# A nanobody against a Microbacteriaceae tail assembly chaperone

Our target is a tail assembly chaperone from Microbacteriaceae.

Target sequence: MATPKTKSEDPGYDFDNWTEDDETKAILAAVPDVRFIIVERRFVGRLTDGTIIEVPLALSLDEVDELQADYSTPVDQFKAILKKLGGEESAKDFSSRDMVEAAILAEKYFRTLQRVQQAAFPE

Starting nanobody, numbered sequentially along the chain: QVQLVESGGGLVQPGGSLRLSCAASRSLDDLYNMGWYRQAPGKERESVASHFFFLRPKYADSVKGRFTISRDNAKNTVYLQMNSLKPEDTAVYYCTTWAFGEFGASWGQGTQVTVSS

Modelled complex:
């Protein structure tokens, strides 16, 4: 018979029965559920808590020039786009998000921009 | 994981030209961006040229009008055409990219460019 643990309060964590299958399922469930739709040439993203972040897919040449200040990560570039075109409140909210959630949204936006360009100039 | 292989470096006299190539192991359409950095001895690595797929190429002020980035999607290759080279352009040139679905940039091993009389 195994002896009970004698240390501090047991918070109910079950380290001894955690399997690789449990780990795999838990990791997949921890992936943020970030979705998007397109409305009238606007990218409308929904974060895990239901917060909506909206950014245009139609960028003017001047807006493109202003956004090409630095070579950066997708998250950093998306923050810059949000600040210029989506409003400072949306940019602040996005910057406070979990890194994986932020990355998913940013990548969905840039993939969408690329797909629009590819559809316009098929090759 | 994207692999990048640079080529085309070498020794050239001031005023000369070189074209650097960067072959990617993946379709360029799977990449968020691609770019060229350089690092001279004793200096920090600096951006030279970058191309975000949906934007126009961007260049460092020190190379504008002399360097041109381009791509060949069929060959999964990015180029840096360097004209009117100056001794100040002497550096190891690195190709870099960020692939969708990754949390880090991929870098090539670099190619040496030396501009000297």
């Amino acid at each position: 018979m195994a002896t009970p643990k004698t240390k501090s309060e047991d918070p109910g964590y079950d380290f001894d029965n955690w399997t690789e299958d449990d780990e795999t399922k838990a990791i997949l469930a921890a992936v943020p559920d970030v979705r998007f739709i397109i409305v009238e040439r606007r990218f409308v993203g929904r974060l895990t808590d239901g917060t909506i972040i909206e950014v245009p897919l139609a960028l003017s040449l001047d807006e493109v020039d202003e956004l090409q200040a630095d070579y950066s990560t997708p998250v950093d570039q998306f923050k810059a786009i949000l600040k210029k075109l989506g409003g400072e409140e949306s940019a602040k909210d996005f910057s406070s998000r979990d890194m994986v959630e932020a990355a998913i949204l940013a990548e969905k936006y840039f993939r969408t921009l690329q797909r629009v360009q590819q559809a316009a100039f098929p090759e | 994981q994207v692999q990048l292989v640079e080529s085309g470096g070498g020794l050239v006299q001031p005023g000369g030209s070189l074209r650097l190539s960067c072959a990617a192991s993946r379709s360029l359409d799977d990449l968020y961006n691609m770019g060229w950095y350089r690092q001279a001895p004793g200096k920090e690595r600096e951006s030279v040229a970058s191309h975000f797929f949906f934007l126009r190429p961007k260049y460092a002020d020190s190379v504008k009008g002399r360097f041109t980035i381009s791509r060949d999607n069929a060959k999964n290759t990015v180029y840096l055409q360097m004209n009117s080279l100056k001794p100040e352009d002497t550096a190891v040139y690195y190709c870099t990219t960020w692939a969708f679905g990754e949390f880090g940039a991929s870098w090539g091993q670099g190619t040496q460019v030396t501009v000297s009389s």

Every structure and outcome here is a computed prediction of binding, and none has been measured.

## 1. G101A and E102K

We begin with G101A and E102K in the binder's CDR3. By the score, this candidate is far inferior to the starting design, our first reference. The Gly101 backbone donates or accepts a hydrogen bond with target Glu107, which Glu102 only grazes. After the mutations, the complex cannot be modelled reliably. Perhaps the loop needs glycine's flexibility, but we cannot separate that from the charge reversal next door.

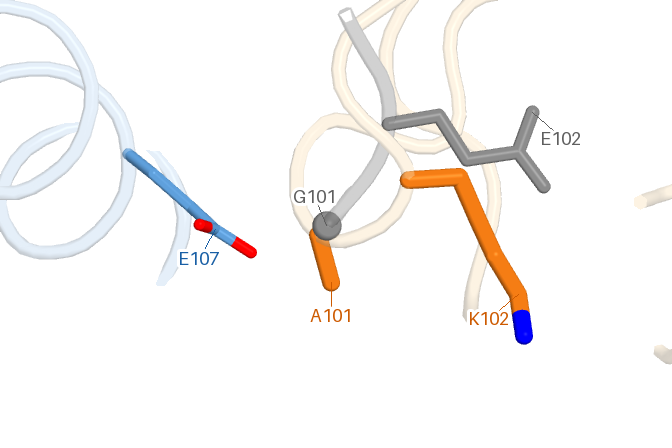
G101A and E102K near target Glu107, with old side chains in gray, new ones in orange and target residues in blue. Here and below, any dashes link polar atoms that lie close in one sampled model; the text counts only contacts that most of the models share.

## 2. Y32F and F54Y

Y32F removes a hydroxyl from CDR1, while F54Y adds one to CDR2. The candidate is superior by the score and becomes the reference. Phe32 keeps the old contacts with target Thr73, Pro74 and Phe110, and adds Gln77. Tyr54 still rests against target Phe110 and Leu113, but now also reaches Ile81 and hydrogen-bonds to Gln77. The binder's Phe52 and Phe53 gain packing too. A polar tip on a retained ring plausibly suits this mixed surface, though either mutation could be responsible.

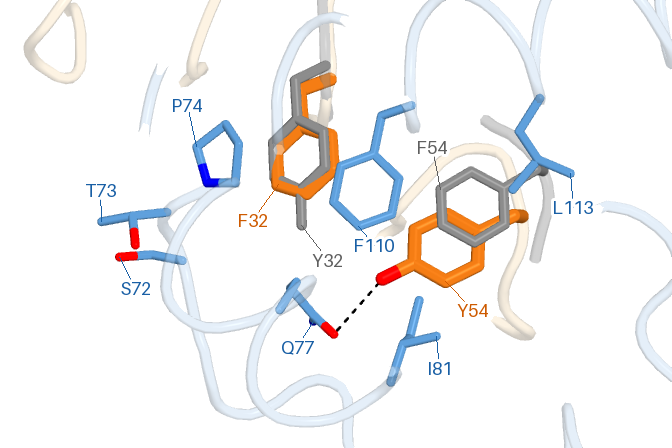
Y32F and F54Y among target Thr73, Pro74, Gln77, Ile81, Phe110 and Leu113.

## 3. D29S

Next comes D29S in CDR1, which scores as inferior. The binder's Asp29 makes backbone hydrogen bonds to target Arg111 and Gln114, and both packs against and hydrogen-bonds to Gln118. Serine only brushes these three, and several CDR2 contacts disappear as well. It is probably too short to hold this end of the loop against the helix.

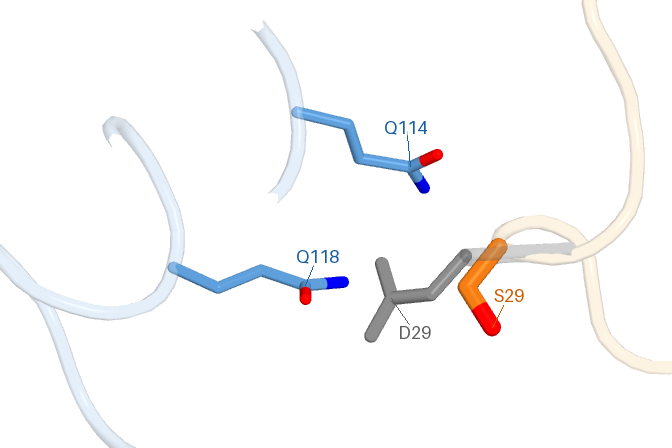
D29S beside target Gln114 and Gln118.

## 4. D29N and F32L

With D29N and F32L, both in CDR1, the score is again inferior to the reference. Asparagine preserves the bonds to target Gln114 and Gln118, but gives up the negative charge and the backbone bond to Arg111. Leucine keeps target Pro74 and Phe110 while losing Thr73 and Gln77, so it covers less than the flat ring does. Either loss may matter.

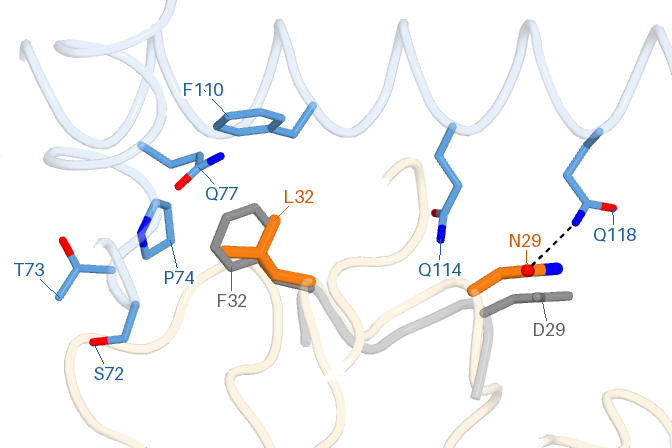
D29N and F32L with target Thr73, Pro74, Gln77, Phe110, Gln114 and Gln118.

## 5. F32E and F53Y

Now take F32E in CDR1 with F53Y in CDR2. The score puts this candidate far below the reference, and no dependable binding pose emerges. In the reference, the binder's Phe32 lies against target Pro74 and Phe110, while Phe53 covers Phe110, Leu113, Gln114 and Gln117. Burying a carboxylate on that first, nonpolar patch is likely to be costly, although the added hydroxyl at 53 may contribute.

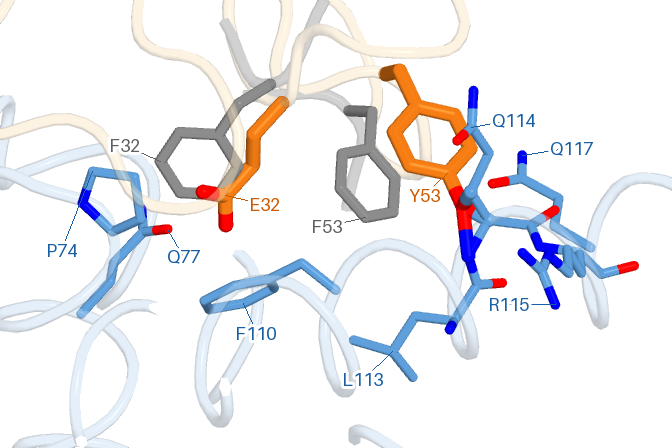
F32E and F53Y near target Pro74, Gln77, Phe110, Leu113, Gln114 and Gln117.

## 6. Y54L

Y54L, alone in CDR2, gives an inferior score. The binder loses its hydrogen bond to target Gln77 and this position's packing on Ile81, Phe110 and Leu113. Leucine ends up against target Gln117 and Gln118 instead. Hydrophobicity by itself seems insufficient here: the site appears to want the ring, the hydroxyl or both.

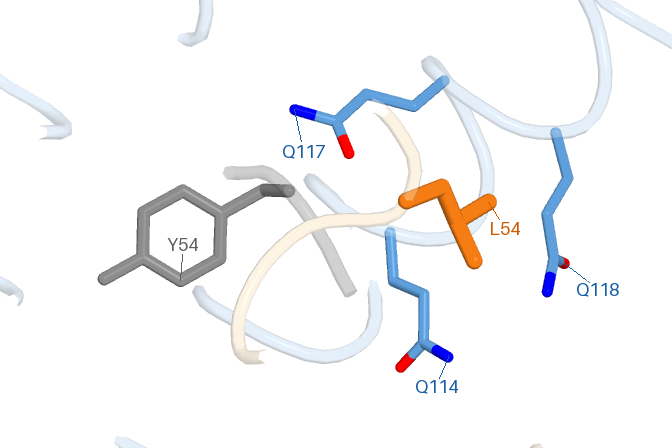
Y54L near target Gln114, Gln117 and Gln118, with the old binder laid onto the new pose.

## 7. F53V and F100G

This candidate combines F53V in CDR2 with F100G in CDR3, and it is far inferior by the score. The two rings normally share target Phe110, with the binder's Phe53 extending to Leu113, Gln114 and Gln117, and Phe100 to Arg111. Without them, the model finds no convincing placement. Stripping so much surface from one helix is a likely cause, but we cannot divide the cost between the mutations.

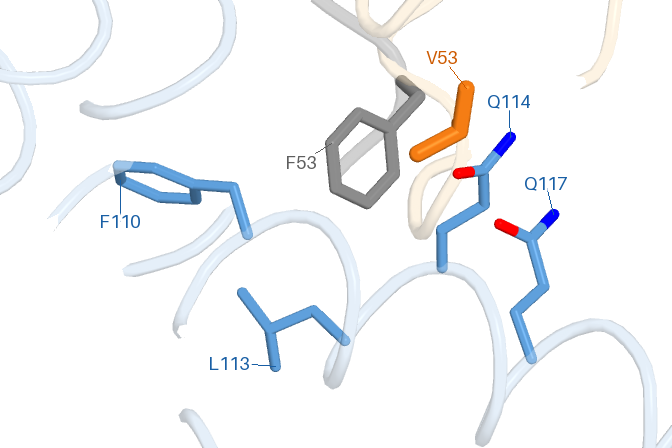
F53V beside target Phe110, Leu113, Gln114 and Gln117.

## 8. R56P

We turn to R56P in CDR2. It is superior by the score, so we carry it forward. The arginine's salt bridge with target Asp65 gives way to a hydrogen bond from the binder's backbone to Gln68. Binder Phe100 gains target Gln114, while Asp29 and Phe53 each lose some contact. The contacts alone do not settle why this helps. Proline may favor a useful loop shape, and the salt bridge appears dispensable.

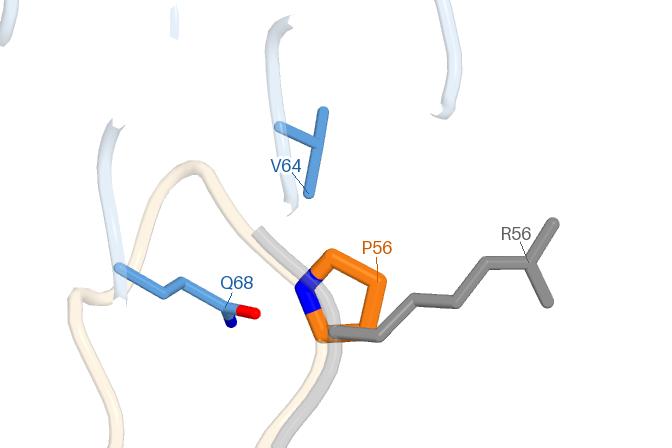
R56P near target Val64 and Gln68, with the old binder laid onto the new pose.

## 9. P56S and F100Y

P56S in CDR2 and F100Y in CDR3 together score about level with the reference, which stays. Serine loses the backbone bond to target Gln68. Tyrosine keeps the packing on target Pro74, Glu107, Phe110 and Arg111, and hydrogen-bonds to Gln114. Both mutations may be neutral, or a gain may offset a loss.

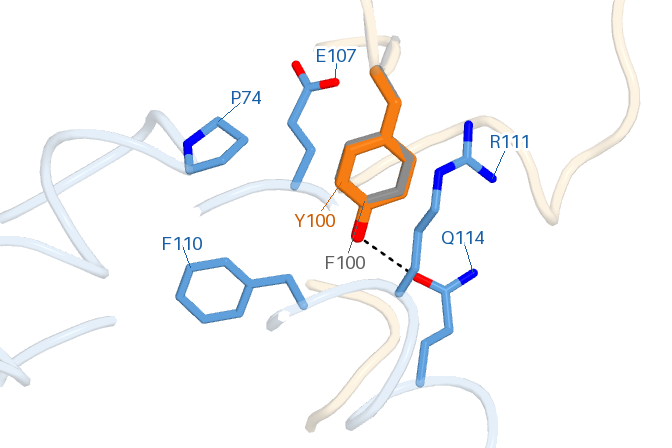
F100Y among target Pro74, Glu107, Phe110, Arg111 and Gln114.

## 10. F53W

F53W enlarges a CDR2 ring, and the result is inferior by the score. Tryptophan packs against target Gln114, just as phenylalanine does, so the extra bulk finds no new partner. Elsewhere the binder gains a little packing, but its Arg26 comes close to target Arg111. That meeting of positive charges may be part of the cost.

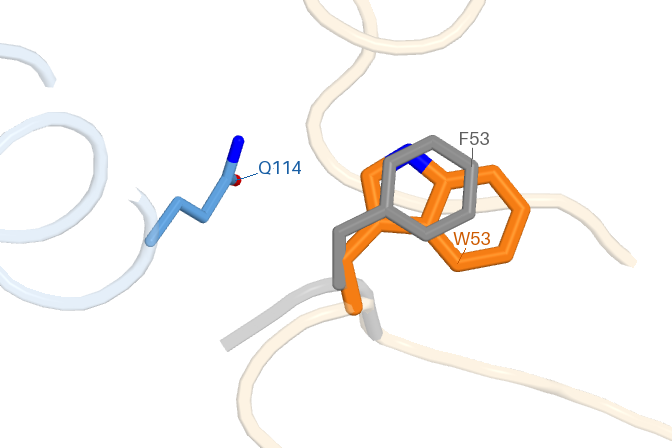
F53W against target Gln114.

## 11. Y54F and E102D

Here we pair Y54F in CDR2 with E102D in CDR3. The score marks the pair as inferior. Phe54 packs broadly, on target Leu67, Gln77, Ile81, Phe110 and Leu113, but cannot make the hydroxyl's bond to Gln77. Asp102 remains at the fringe of target Glu107, like the glutamate before it. The missing hydroxyl is the likelier explanation, though it is not tested alone.

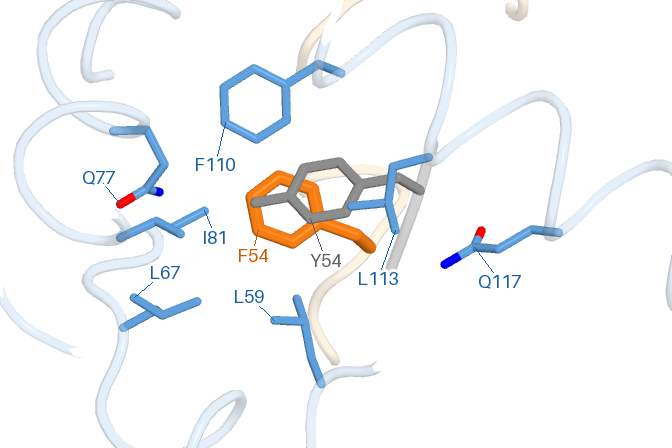
Y54F among target Leu67, Gln77, Ile81, Phe110 and Leu113.

## 12. F53R

F53R puts a charge into CDR2 and proves far inferior by the score. Locally it looks attractive: arginine retains target Gln114, adds Gln118 and hydrogen-bonds to Gln117. Elsewhere, the binder gains bonds through Asp29 and Lys58, but Phe52 loses target Ser72 and Phe103 loses Met99. These changes hardly explain so large a drop. Possibly the flexible, charged side chain supports the interface less well than a compact ring.

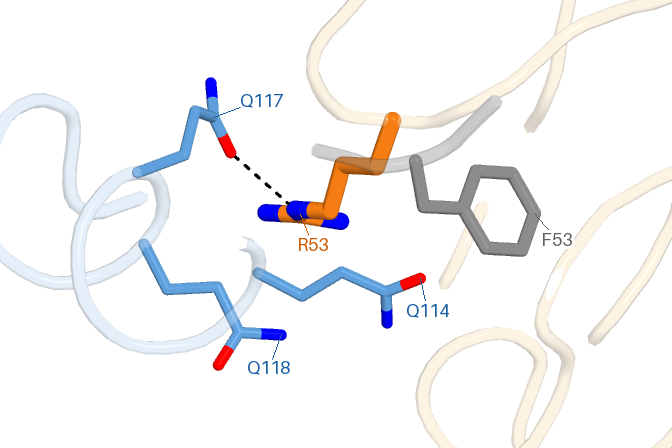
F53R beside target Gln114, Gln117 and Gln118.

## 13. F52V and P57E

Two CDR2 mutations follow, F52V and P57E, and their score is inferior. The binder's Phe52 rests on target Gln68 and Ser72, whereas valine makes no lasting contact. Position 57 stays clear of the target with either side chain. The lost ring offers a direct explanation, but removing proline could also reshape the loop.

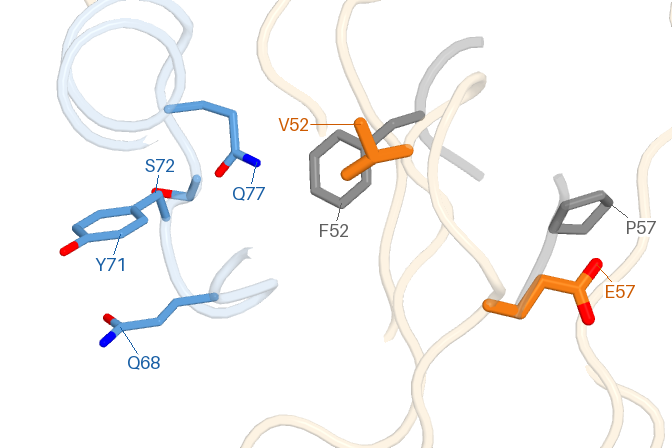
F52V and P57E with target Gln68, Tyr71, Ser72 and Gln77.

## 14. D30E and P56A

The candidate with D30E in CDR1 and P56A in CDR2 is inferior by the score. The binder's Asp30 forms a salt bridge with target Arg111, yet glutamate, with the same charge and one more carbon, makes only glancing contact. Alanine at 56 loses the backbone bond to target Gln68. Serine loses that bond too in a candidate that scores level, which hints at the salt bridge without isolating it.

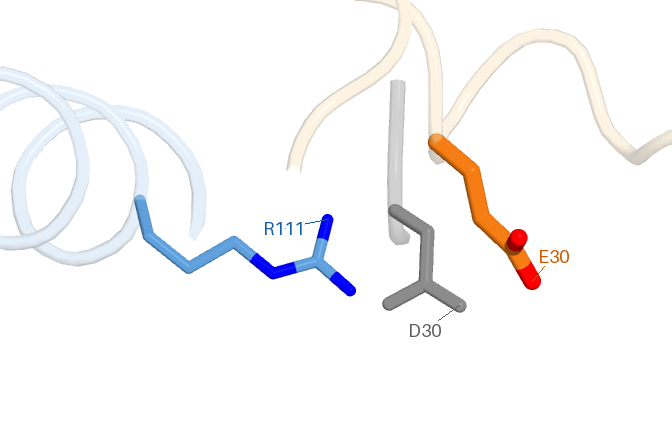
D30E beside target Arg111.

## 15. L55G and A105S

Now consider L55G in CDR2 with A105S in CDR3. By the score this candidate is superior, and it becomes the reference. Glycine gives up most of leucine's contact with target Val64 and Gln68, but the binder's Tyr54 takes over both and adds a backbone bond to Gln68. Position 105 has no stable contact before or after. Glycine may let the loop settle around the tyrosine, although we cannot exclude an indirect effect of serine.

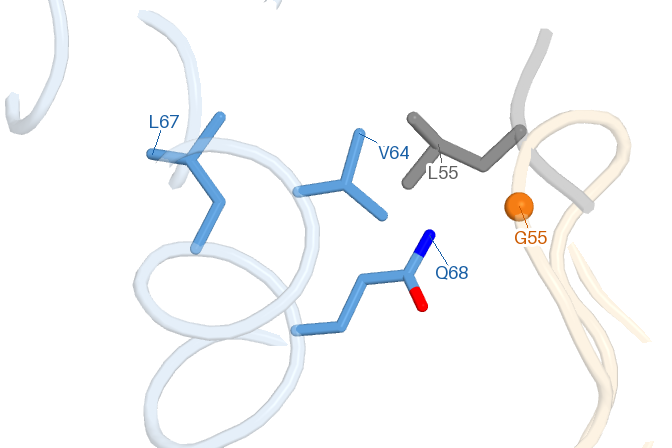
L55G near target Val64, Leu67 and Gln68.

## 16. F32T and F52I

F32T in CDR1 and F52I in CDR2 make a far inferior candidate by the score, with no trustworthy pose. In the reference, these two binder rings span target Gln68, Ser72, Thr73, Pro74, Gln77 and Phe110. Smaller, branched side chains probably cannot cover that stretch. This agrees with the earlier candidates lacking either ring, though each carries a second mutation.

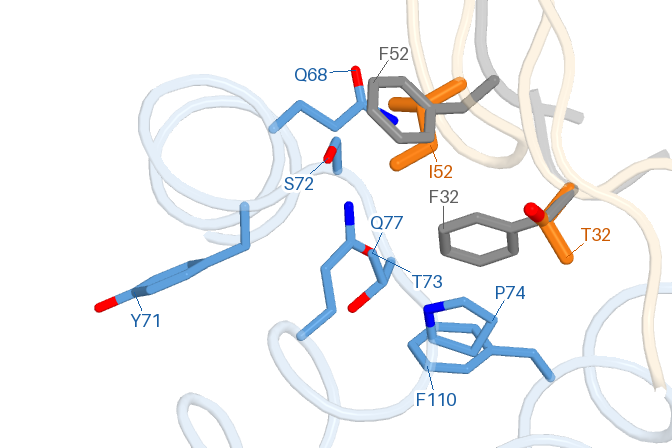
F32T and F52I, laid onto the earlier design's pose, near target Gln68, Ser72, Thr73, Pro74, Gln77 and Phe110.

## 17. F53W and F103L

We revisit F53W in CDR2, this time with F103L in CDR3. The score is far inferior. Tryptophan now reaches target Phe110 and Leu113 as well as Gln114, but the backbone bond to Gln117 is gone. Leucine keeps target Met99 and loses Ala103. Tryptophan already has a cost in the earlier background, and the smaller side chain at binder position 103 may add to it.

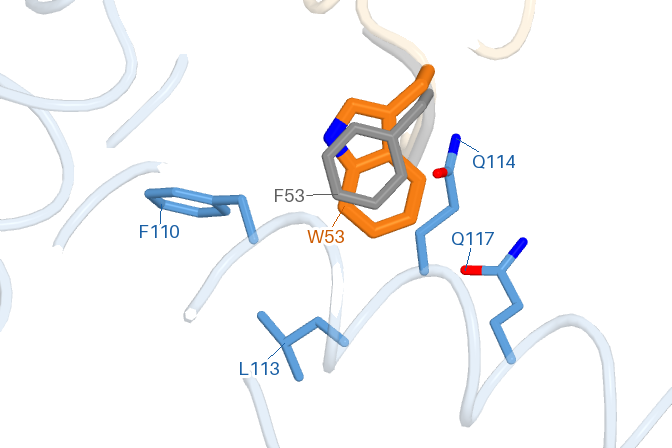
F53W among target Phe110, Leu113, Gln114 and Gln117.

## 18. N33G and Y54F

N33G in CDR1 accompanies Y54F in CDR2, and the score finds this candidate far inferior. Glycine loses asparagine's light touch on target Ser72. Phe54 still packs widely, but the hydrogen bonds to target Gln68 and Gln77 both vanish. In CDR3, Trp98 trades target Pro74 for Ser72, and Phe103 loses Ala103. This again suggests a role for the tyrosine hydroxyl, while glycine may also loosen CDR1.

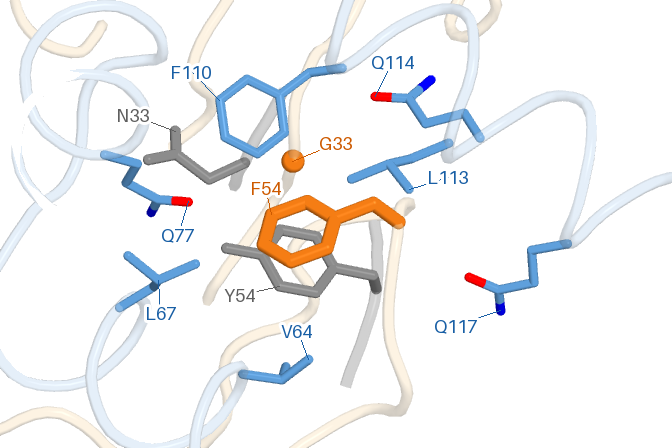
N33G and Y54F with target Val64, Leu67, Gln77, Phe110 and Leu113.

## What this target wants from a binder

The best design is candidate 15, carrying Y32F, F54Y, L55G, R56P and A105S. It is far superior to the start by the score, and its interface is predicted with confidence.

Final sequence: QVQLVESGGGLVQPGGSLRLSCAASRSLDDLFNMGWYRQAPGKERESVASHFFYGPPKYADSVKGRFTISRDNAKNTVYLQMNSLKPEDTAVYYCTTWAFGEFGSSWGQGTQVTVSS

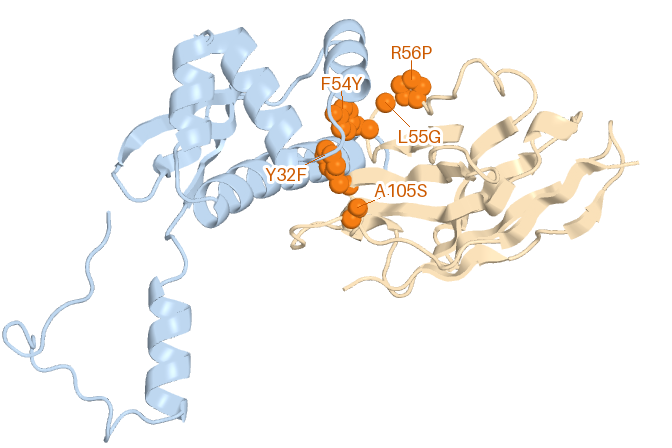
The whole final complex, with the target in pale blue, the binder in pale orange and side chains that differ from the start as orange spheres.

The predictions favor a broad aromatic face. The binder's Phe32, Trp98 and Phe100 gather around target Pro74, with the two phenylalanines also meeting Phe110. Binder Phe52 covers target Gln68 and Ser72, Phe53 lies on Gln114, and Phe103 reaches Met99 and Ala103. Position 100 may also accept tyrosine, and Trp98 is never varied.

They also favor precisely placed polar groups. Binder Tyr54 combines packing on target Val64, Gln68 and Phe110 with a hydrogen bond to Gln77. Short acidic side chains suit binder positions 29 and 30, facing target Gln118 and Arg111. Gly55 and Pro56 probably serve the shape of CDR2, and Gly101 brings the CDR3 backbone to target Glu107.

The predictions argue against tryptophan or arginine at binder position 53, leucine at 54 and serine at 29. Paired mutations also warn, less directly, against shrinking the other rings, putting a charge at 32 or removing the hydroxyl at 54. An extra hydrogen bond or a larger side chain does not by itself improve predicted binding to this target.